The starting design was a 126-residue nanobody directed against an enoyl-CoA hydratase/isomerase family protein from Pseudonocardiaceae.

Target: MLDLEERDGVAVIHLHGRGHNRLDTQLLWRLAAAMEFVGPSRPVVLTGHRATFAIGAEVAPPGAGDLLAAQDTALRAVSGHPAPVIAAVNGDAIDTGFALAAAADFRLMERGLIGTVFSPRGAAPLSAAARELVHSAFVRCGVPTPSGALAFTAAEVESAGFVERPRRVAHLLDEAVRHARGIVRIPQQA

Starting nanobody: QVQLVESGGGLVQAGGSLRLSCAVSGRTPSNFAVGWFRQAPGKEREFVATISWLFEITLYADSVKGRFTISRDTAKNMVFLQMNSLKIEDTALYYCAVKDLSRGGDVLTPADYDYWGQGTQVTVSS

Computed backbone of the complex, before any changes:
């Protein structure tokens, strides 16, 4: 579900979730654990699998509470990580996946959609931390009060300054690793 | 507080296989890693592989990736290092070690591990 490797002093976390890379409870706990495992001084790159960075998981009651707790734990572990965290957004970053990309210090986005979506079967639930990150990301994208679900292309969020694009698509991960090594940490209040 | 006992070392021909075991006992931290390190004569102790006890997250040194597999058995309180396709360069004294993950630090760095075993010798002959 989650693979960890070291590349040039940077921890690279590959998210391999079920159902087109859904951030279910198990994957979120493993992500929080991986952030602690690599240690506070290790720069991190987060990336997804195939055409998806990460998307929200759906869960029927009574599992919603556990999912929300796992979201908070994982998102706070990423946003509070003392060393640089880069999101290498290889594809769709939706709902919890949007929050996860927003929790990183920096985003390189290759392709896909980033934002929130409606589902006929109900929206993927968002924890308090996830909603805060999504709201902050919408503000940064110039849409502080979206009237409903809203997703952007990589070009649209690059235009807003929320992401950067890799110089070459085939080099997303290499560029993310270089950014993680080169970023000067500016520890500011959360 | 934590005791570690390695076993399974020995003499093996190049290309062969060996399985090391690390018995973990005593009062372990609630969240910890078990790592394997090795030291050849005249060289510094170097990282081989490490595993998160609770979540089975693994990390390998580049020199052993694809040849060595780290695993754990929570029922037996054991960690294993399966070593395949052994090379003469793998000859070393192999140590297991425990790191309390709540204390920060780096899972690749020997100095950041809190408890160490006595080591088991692996000798690879041509």
């Amino acid at each position: 579900m989650l693979d960890l490797e070291e590349r040039d002093g940077v921890a690279v976390i590959h998210l391999h979730g079920r159902g087109h890379n859904r951030l279910d409870t198990q994957l979120l706990w493993r992500l929080a654990a991986a952030m602690e495992f690599v240690g506070p001084s290790r720069p991190v790159v987060l990336t997804g699998h195939r055409a998806t960075f990460a998307i929200g998981a759906e869960v029927a009651p009574p599992g919603a509470g556990d999912l929300l707790a796992a979201q908070d734990t994982a998102l706070r572990a990423v946003s509070g990580h003392p060393a640089p965290v880069i999101a290498a957004v290889n594809g769709d970053a939706i709902d919890t996946g949007f929050a996860l990309a927003a929790a990183a210090d920096f985003r390189l986005m290759e392709r896909g959609l980033i934002g929130t979506v409606f589902s006929p079967r109900g929206a993927a639930p968002l924890s308090a931390a996830a909603r805060e990150l999504v709201h902050s990301a919408f503000v940064r994208c110039g849409v502080p009060t979206p009237s409903g679900a809203l997703a952007f292309t990589a070009a649209e969020v690059e235009s807003a300054g929320f992401v950067e694009r890799p110089r070459r698509v085939a080099h997303l991960l290499d560029e993310a690793v270089r950014h993680a090594r080169g970023i000067v940490r500016i520890p500011q209040q959360a | 507080q934590v005791q570690l006992v390695e076993s399974g070392g020995g003499l093996v021909q190049a290309g062969g296989s060996l399985r090391l075991s690390c018995a973990v006992s005593g009062r372990t931290p609630s969240n910890f890693a078990v790592g394997w390190f090795r030291q050849a004569p005249g060289k510094e102790r170097e990282f081989v592989a490490t595993i998160s006890w609770l979540f089975e997250i693994t990390l390998y040194a580049d020199s052993v990736k694809g040849r060595f597999t780290i695993s754990r058995d929570t029922a037996k309180n054991m960690v294993f290092l399966q070593m395949n396709s052994l090379k003469i360069e793998d000859t070393a004294l192999y140590y297991c070690a425990v790191k309390d993950l709540s204390r920060g630090g780096d899972v690749l760095t020997p100095a950041d591990y809190d408890y160490w075993g006595q080591g088991t010798q692996v000798t690879v002959s041509s």

Residues are numbered sequentially along each chain, not by an antibody scheme, and belong to the binder unless marked as the target's. All structures and binding effects were computed, not measured.

The nanobody sat over a target helix, with A33, T50, S52, I57, L101 and V107 gathered around target F37. CDR2 also reached a neighbouring strand, while D106 in CDR3 formed a salt bridge with target R42. Each variant was compared with the parent, the best design so far, and its replacements were carried forward only where stated.

## Positions 59 and 105

The first variant changed L to E at position 59 and G to Q at 105. L59 had rested on target L4, E5 and E6; G105 had grazed target V38 to P40. With both replacements, predicted affinity was much lower. No reliable pose emerged, possibly because the new carboxylate faced acidic target residues.

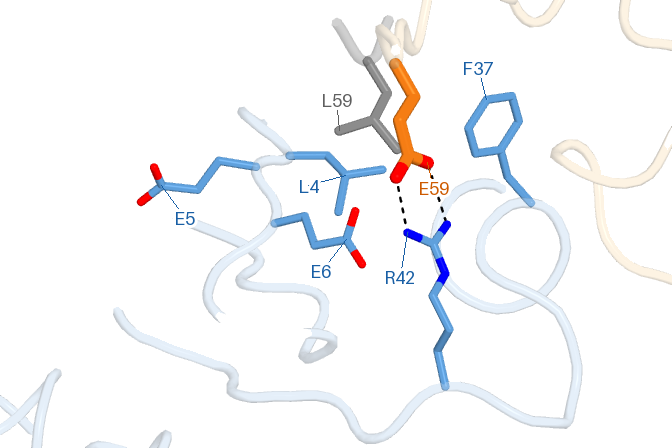
L to E at 59 near target L4, E5 and E6, with old side chains gray, new ones orange and target residues blue. Only one of the repeated predictions is pictured each time, with dashes for its possible hydrogen bonds; some don't hold up in repeat predictions, and the text doesn't count them.

## Positions 50, 55, 107 and 108

The replacements were T to I at position 50, F to Y at 55, V to L at 107 and L to F at 108. T50 and V107 had touched target F37, F55 target R30 and A33, and L108 target E6 and R42. For predicted binding, the set was strongly detrimental. Docking became uncertain, perhaps because the larger side chains crowded the interface.

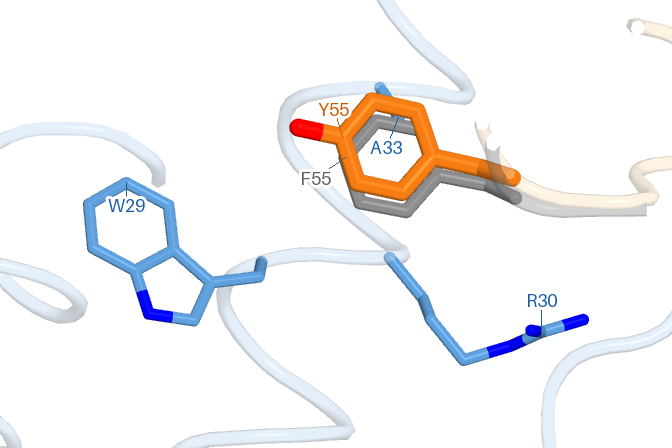
F to Y at 55 with target W29, R30 and A33.

## Positions 52, 57, 101 and 102

Here S became T at position 52, I became E at 57, L became T at 101 and S became P at 102. The first three had contacted target F37, while S102 brushed target E36. Predicted binding fell sharply. No pose was dependable, plausibly because polar groups replaced hydrophobic cover on the target's ring.

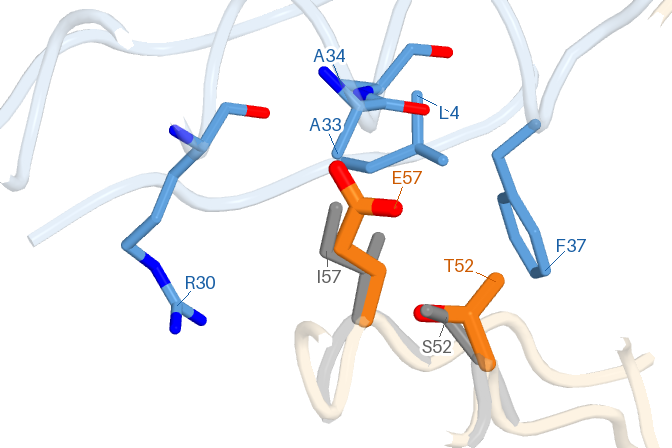
I to E at 57 and S to T at 52 near target F37, overlaid on the parent's pose.

## Positions 57, 58, 106 and 107

This variant changed I to F at position 57, T to I at 58, D to Y at 106 and V to T at 107. I57 had lain against target L4, A33, A34 and F37, and T58 grazed target L4; D106 and V107 met target R42 and F37, respectively. The changes left a much weaker predicted binder. F57 traded target L4 for R30, T107 hydrogen-bonded to the target F37 backbone, and Y106 to target R42. Losing the salt bridge may have outweighed these gains.

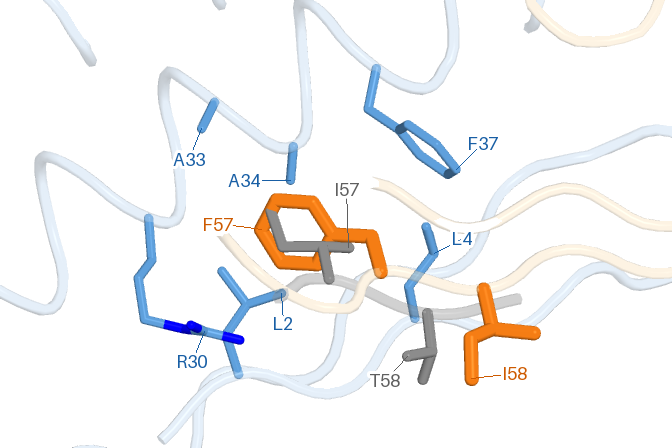
I to F at 57 and T to I at 58 with target L4, A34 and F37.

## Positions 31, 55, 107 and 109

The replacements were N to S at position 31, F to Y at 55, V to P at 107 and T to R at 109. N31 had skimmed target E36, F55 and V107 lay on the target helix, and T109 had no lasting contact. With these in place, predicted affinity was essentially unchanged. Y55 added packing on target W29 and R30, P107 moved from target F37 to V38, and S31 lost touch, so gains and losses may have cancelled.

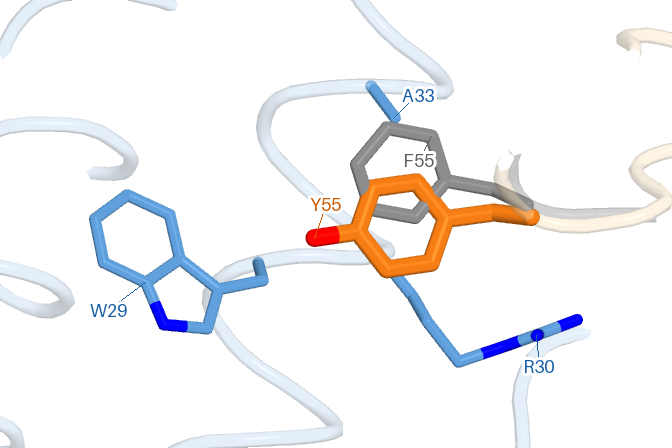
F to Y at 55 beside target W29, R30 and A33.

## Position 57

A single replacement, I to L at position 57, altered the residue spanning target L4, A33, A34 and F37. For predicted binding it was beneficial, and this variant became the parent. L57 kept the helix contacts but left target L4, while L59 gained target F37. Leucine, branching farther from the backbone, probably fitted the helix surface better.

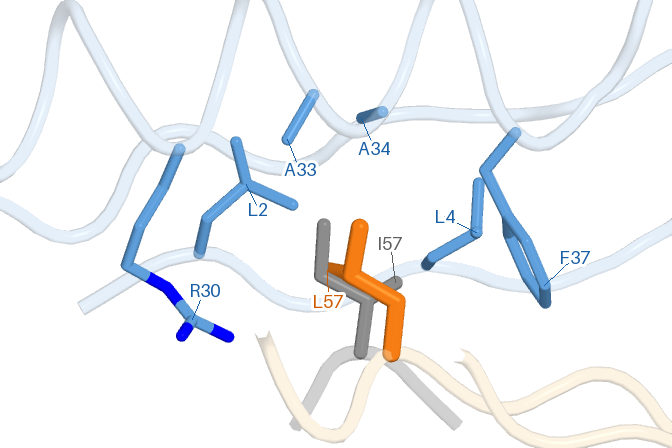
I to L at 57 among target L4, A33, A34 and F37.

## Positions 59, 101, 104 and 105

Here L became V at position 59, L became F at 101, and G became L at 104 and A at 105. Both leucines had touched target F37, and both glycines grazed target P40. Predicted binding dropped steeply. No convincing pose remained; shortening residue 59 or restricting the glycine-rich loop could be responsible.

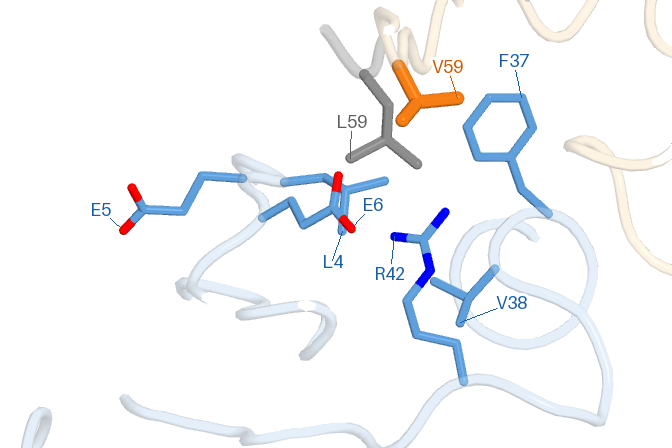
L to V at 59 with target L4, E5, E6 and F37.

## Positions 31, 33, 58 and 108

This variant changed N to A at position 31, A to R at 33, T to D at 58 and L to I at 108. N31 had hydrogen-bonded to target E36, A33 and, faintly, T58 met target F37, and L108 lay on target E6 and R42. The result was a far weaker predicted binder. It could not be placed reliably, perhaps because arginine overfilled the space beside target F37.

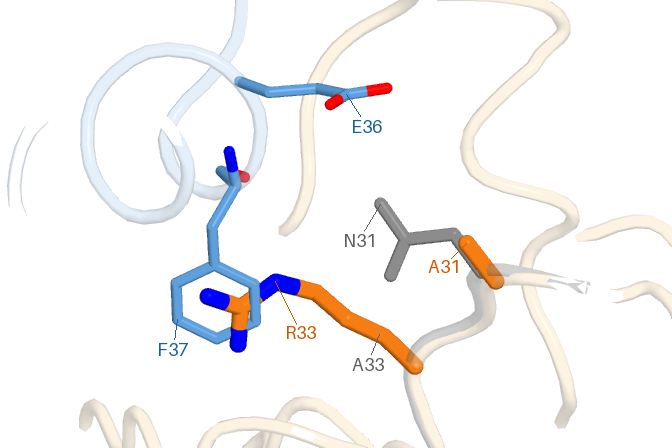
A to R at 33 and N to A at 31 near target E36 and F37, overlaid on the parent's pose.

## Positions 31 and 109

N to S at position 31 was paired with T to R at 109. Only N31 had a steady partner, target E36. Once both were present, predicted affinity was higher, and the variant became the parent. S31 kept the hydrogen bond, F55 gained packing on target W29 and R30, and D62 no longer lay near the like-charged target D8. R109 made no steady contact, though its charge may have suited this acidic surface.

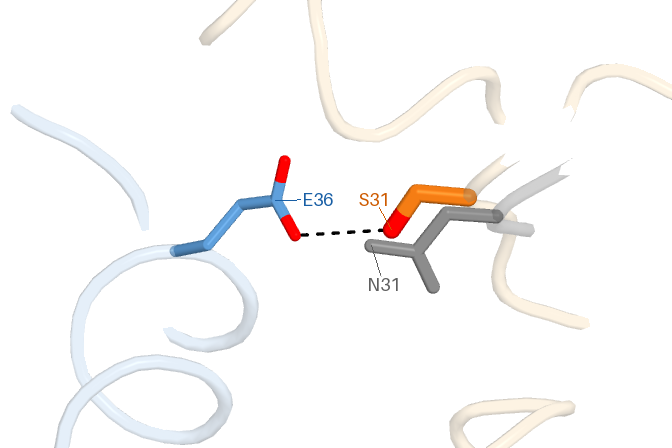
N to S at 31 beside target E36.

## Positions 52, 54, 55 and 107

The replacements were S to H at position 52, L to N at 54, F to Y at 55 and V to P at 107. S52 and V107 had touched target F37, F55 target W29, R30 and A33, and L54 nothing consistently. For predicted binding the combination was beneficial, giving a new parent. H52 and Y55 kept their predecessors' partners, while P107 shifted to target V38. Histidine may have covered target F37 more fully, but no replacement could be credited alone.

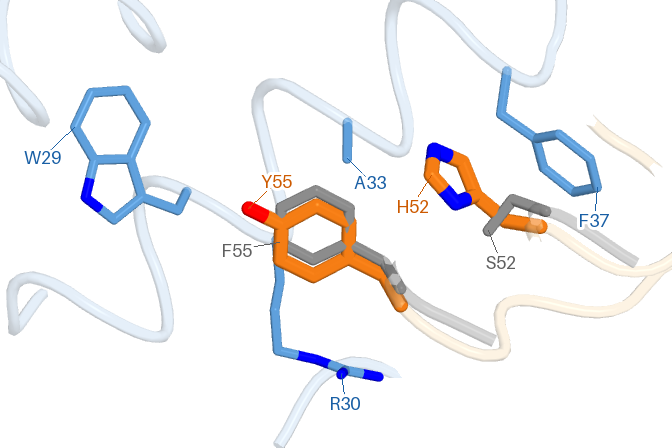
F to Y at 55 and S to H at 52 with target W29, R30, A33 and F37.

## Positions 55, 101, 104 and 108

Here Y became T at position 55, L became F at 101, G became L at 104 and L became A at 108. Y55 had covered target W29, R30 and A33, and L101 target E36 and F37; the others touched only lightly. Predicted binding went down markedly. F101 kept its partners, but T55 scarcely reached the helix and L59 lost target E5 and E6, suggesting a loosened CDR2.

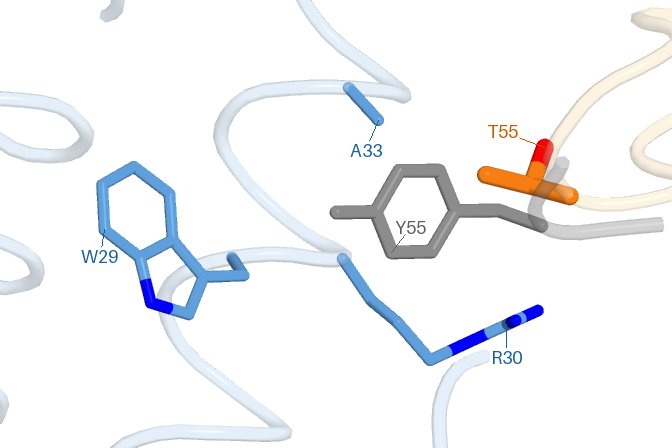
Y to T at 55 with target W29, R30 and A33.

## Positions 57, 102, 104 and 105

This variant changed L to R at position 57, S to G at 102, G to N at 104 and G to S at 105. L57 had sat on target A33, A34 and F37, while the rest skimmed target E36 and V38 to P40. These changes left a much poorer predicted binder. Its pose was unresolved, conceivably because a charge entered a nonpolar patch.

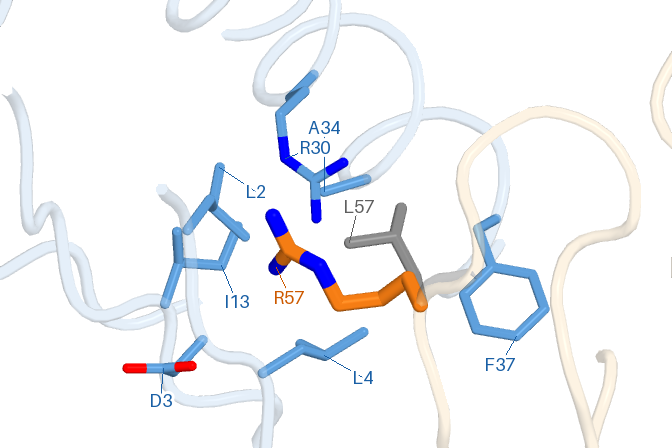
L to R at 57 near target A34 and F37, overlaid on the parent's pose.

## Positions 55, 58, 106 and 108

The replacements were Y to E at position 55, T to F at 58, D to T at 106 and L to Y at 108. Y55 had gripped the helix and D106 paired with target R42; the others made glancing contacts. With all four, predicted affinity was far lower. No trustworthy pose was found, possibly reflecting loss of both ring and salt bridge.

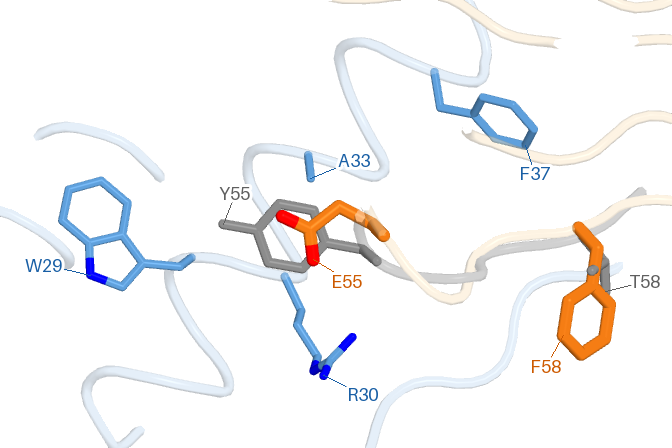
Y to E at 55 and T to F at 58 with target W29, R30, A33 and F37.

## Positions 52, 56, 57 and 100

Here H became S at position 52, E became G at 56, L became F at 57 and D became I at 100. H52 and L57 had flanked target F37; the acidic residues had no steady partners. For predicted binding, this was highly detrimental. Docking was inconclusive, and phenylalanine may have been too bulky at 57.

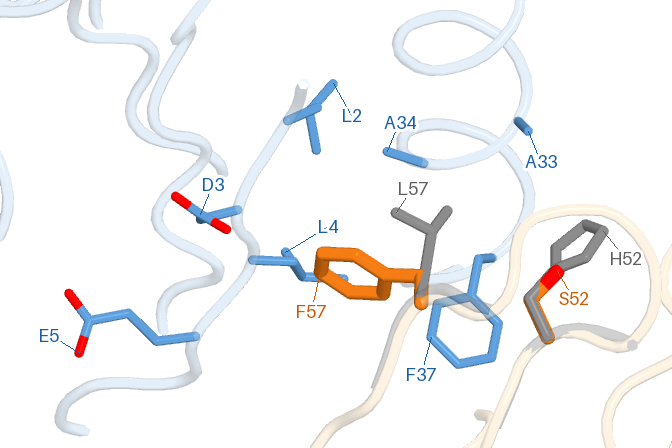
L to F at 57 and H to S at 52 near target A34 and F37, overlaid on the parent's pose.

## Position 107

P to G at position 107 replaced the residue resting on target V38. Predicted binding declined greatly. G107 made no steady contact, D106 exchanged its salt bridge for contacts with target S41, and L59 lost target E5 and E6. A side chain here probably both packed against the target and steadied the loop.

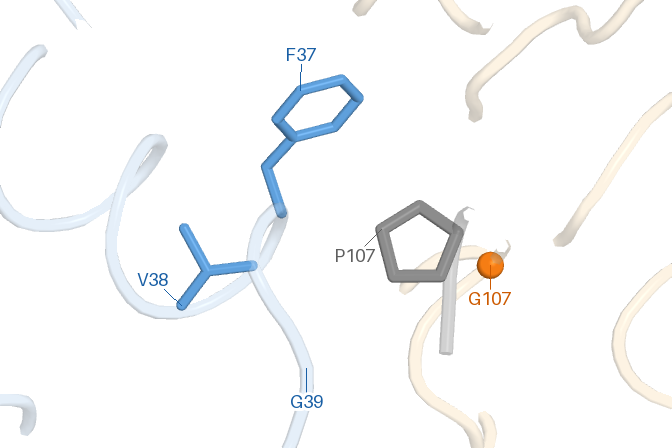
P to G at 107 with target F37, V38 and G39.

## Positions 51, 52, 57 and 101

This variant changed I to F at position 51, H to Y at 52, L to A at 57 and L to Y at 101. All had touched target F37, I51 only marginally. The outcome was a much weaker predicted binder. No clear pose survived, perhaps because larger rings crowded the site while alanine left a gap.

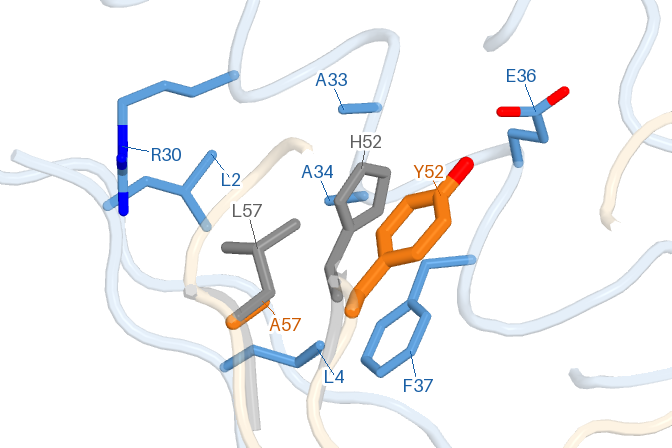
L to A at 57 and H to Y at 52 near target F37, overlaid on the parent's pose.

## Position 55

Y to L at position 55 replaced the ring lying on target W29, R30 and A33. With leucine present, predicted affinity was much lower. The backbone hydrogen bond to target R30 persisted, but L55 missed target W29 and L57 lost target A33. Hydrophobicity alone apparently could not substitute for an aromatic ring.

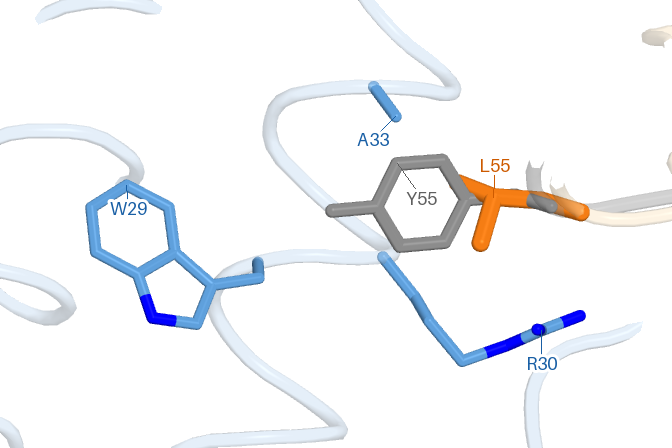
Y to L at 55 beside target W29, R30 and A33.

## The design and its interface

The best design was the tenth variant, carrying S31, H52, N54, Y55, L57, P107 and R109. It was predicted to bind far better than the starting nanobody, with a confidently modelled interface.

Final nanobody: QVQLVESGGGLVQAGGSLRLSCAVSGRTPSSFAVGWFRQAPGKEREFVATIHWNYELTLYADSVKGRFTISRDTAKNMVFLQMNSLKIEDTALYYCAVKDLSRGGDPLRPADYDYWGQGTQVTVSS

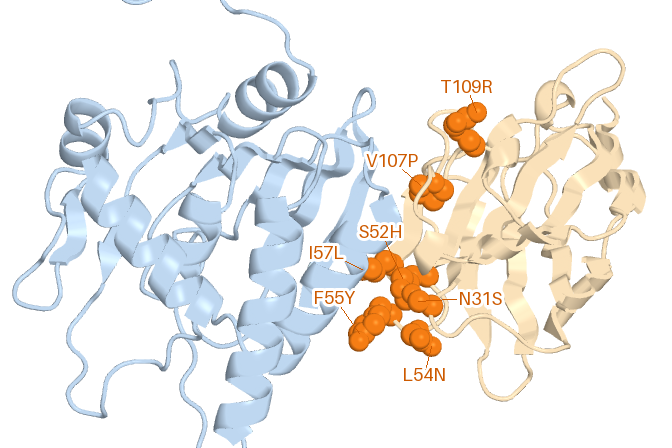
The final complex, with the target pale blue, the binder pale orange and side chains differing from the start as orange spheres.

The predictions favored close, uncharged packing around target F37, supplied by A33, T50, H52, L57, L59 and L101. Single replacements gave the clearest evidence: leucine over isoleucine at 57, tyrosine over leucine at 55 against target W29 and R30, and proline over glycine at 107 against target V38. The best design also had hydrogen-bonding S31 facing target E36 and acidic D106 facing target R42. The predictions argued against losing the ring at 55 or the side chain at 107. Less certainly, since these changes came in groups, they disfavored charge or excess bulk around target F37, an acid at 59, replacing the glycines at 104 and 105, and giving up the salt bridge.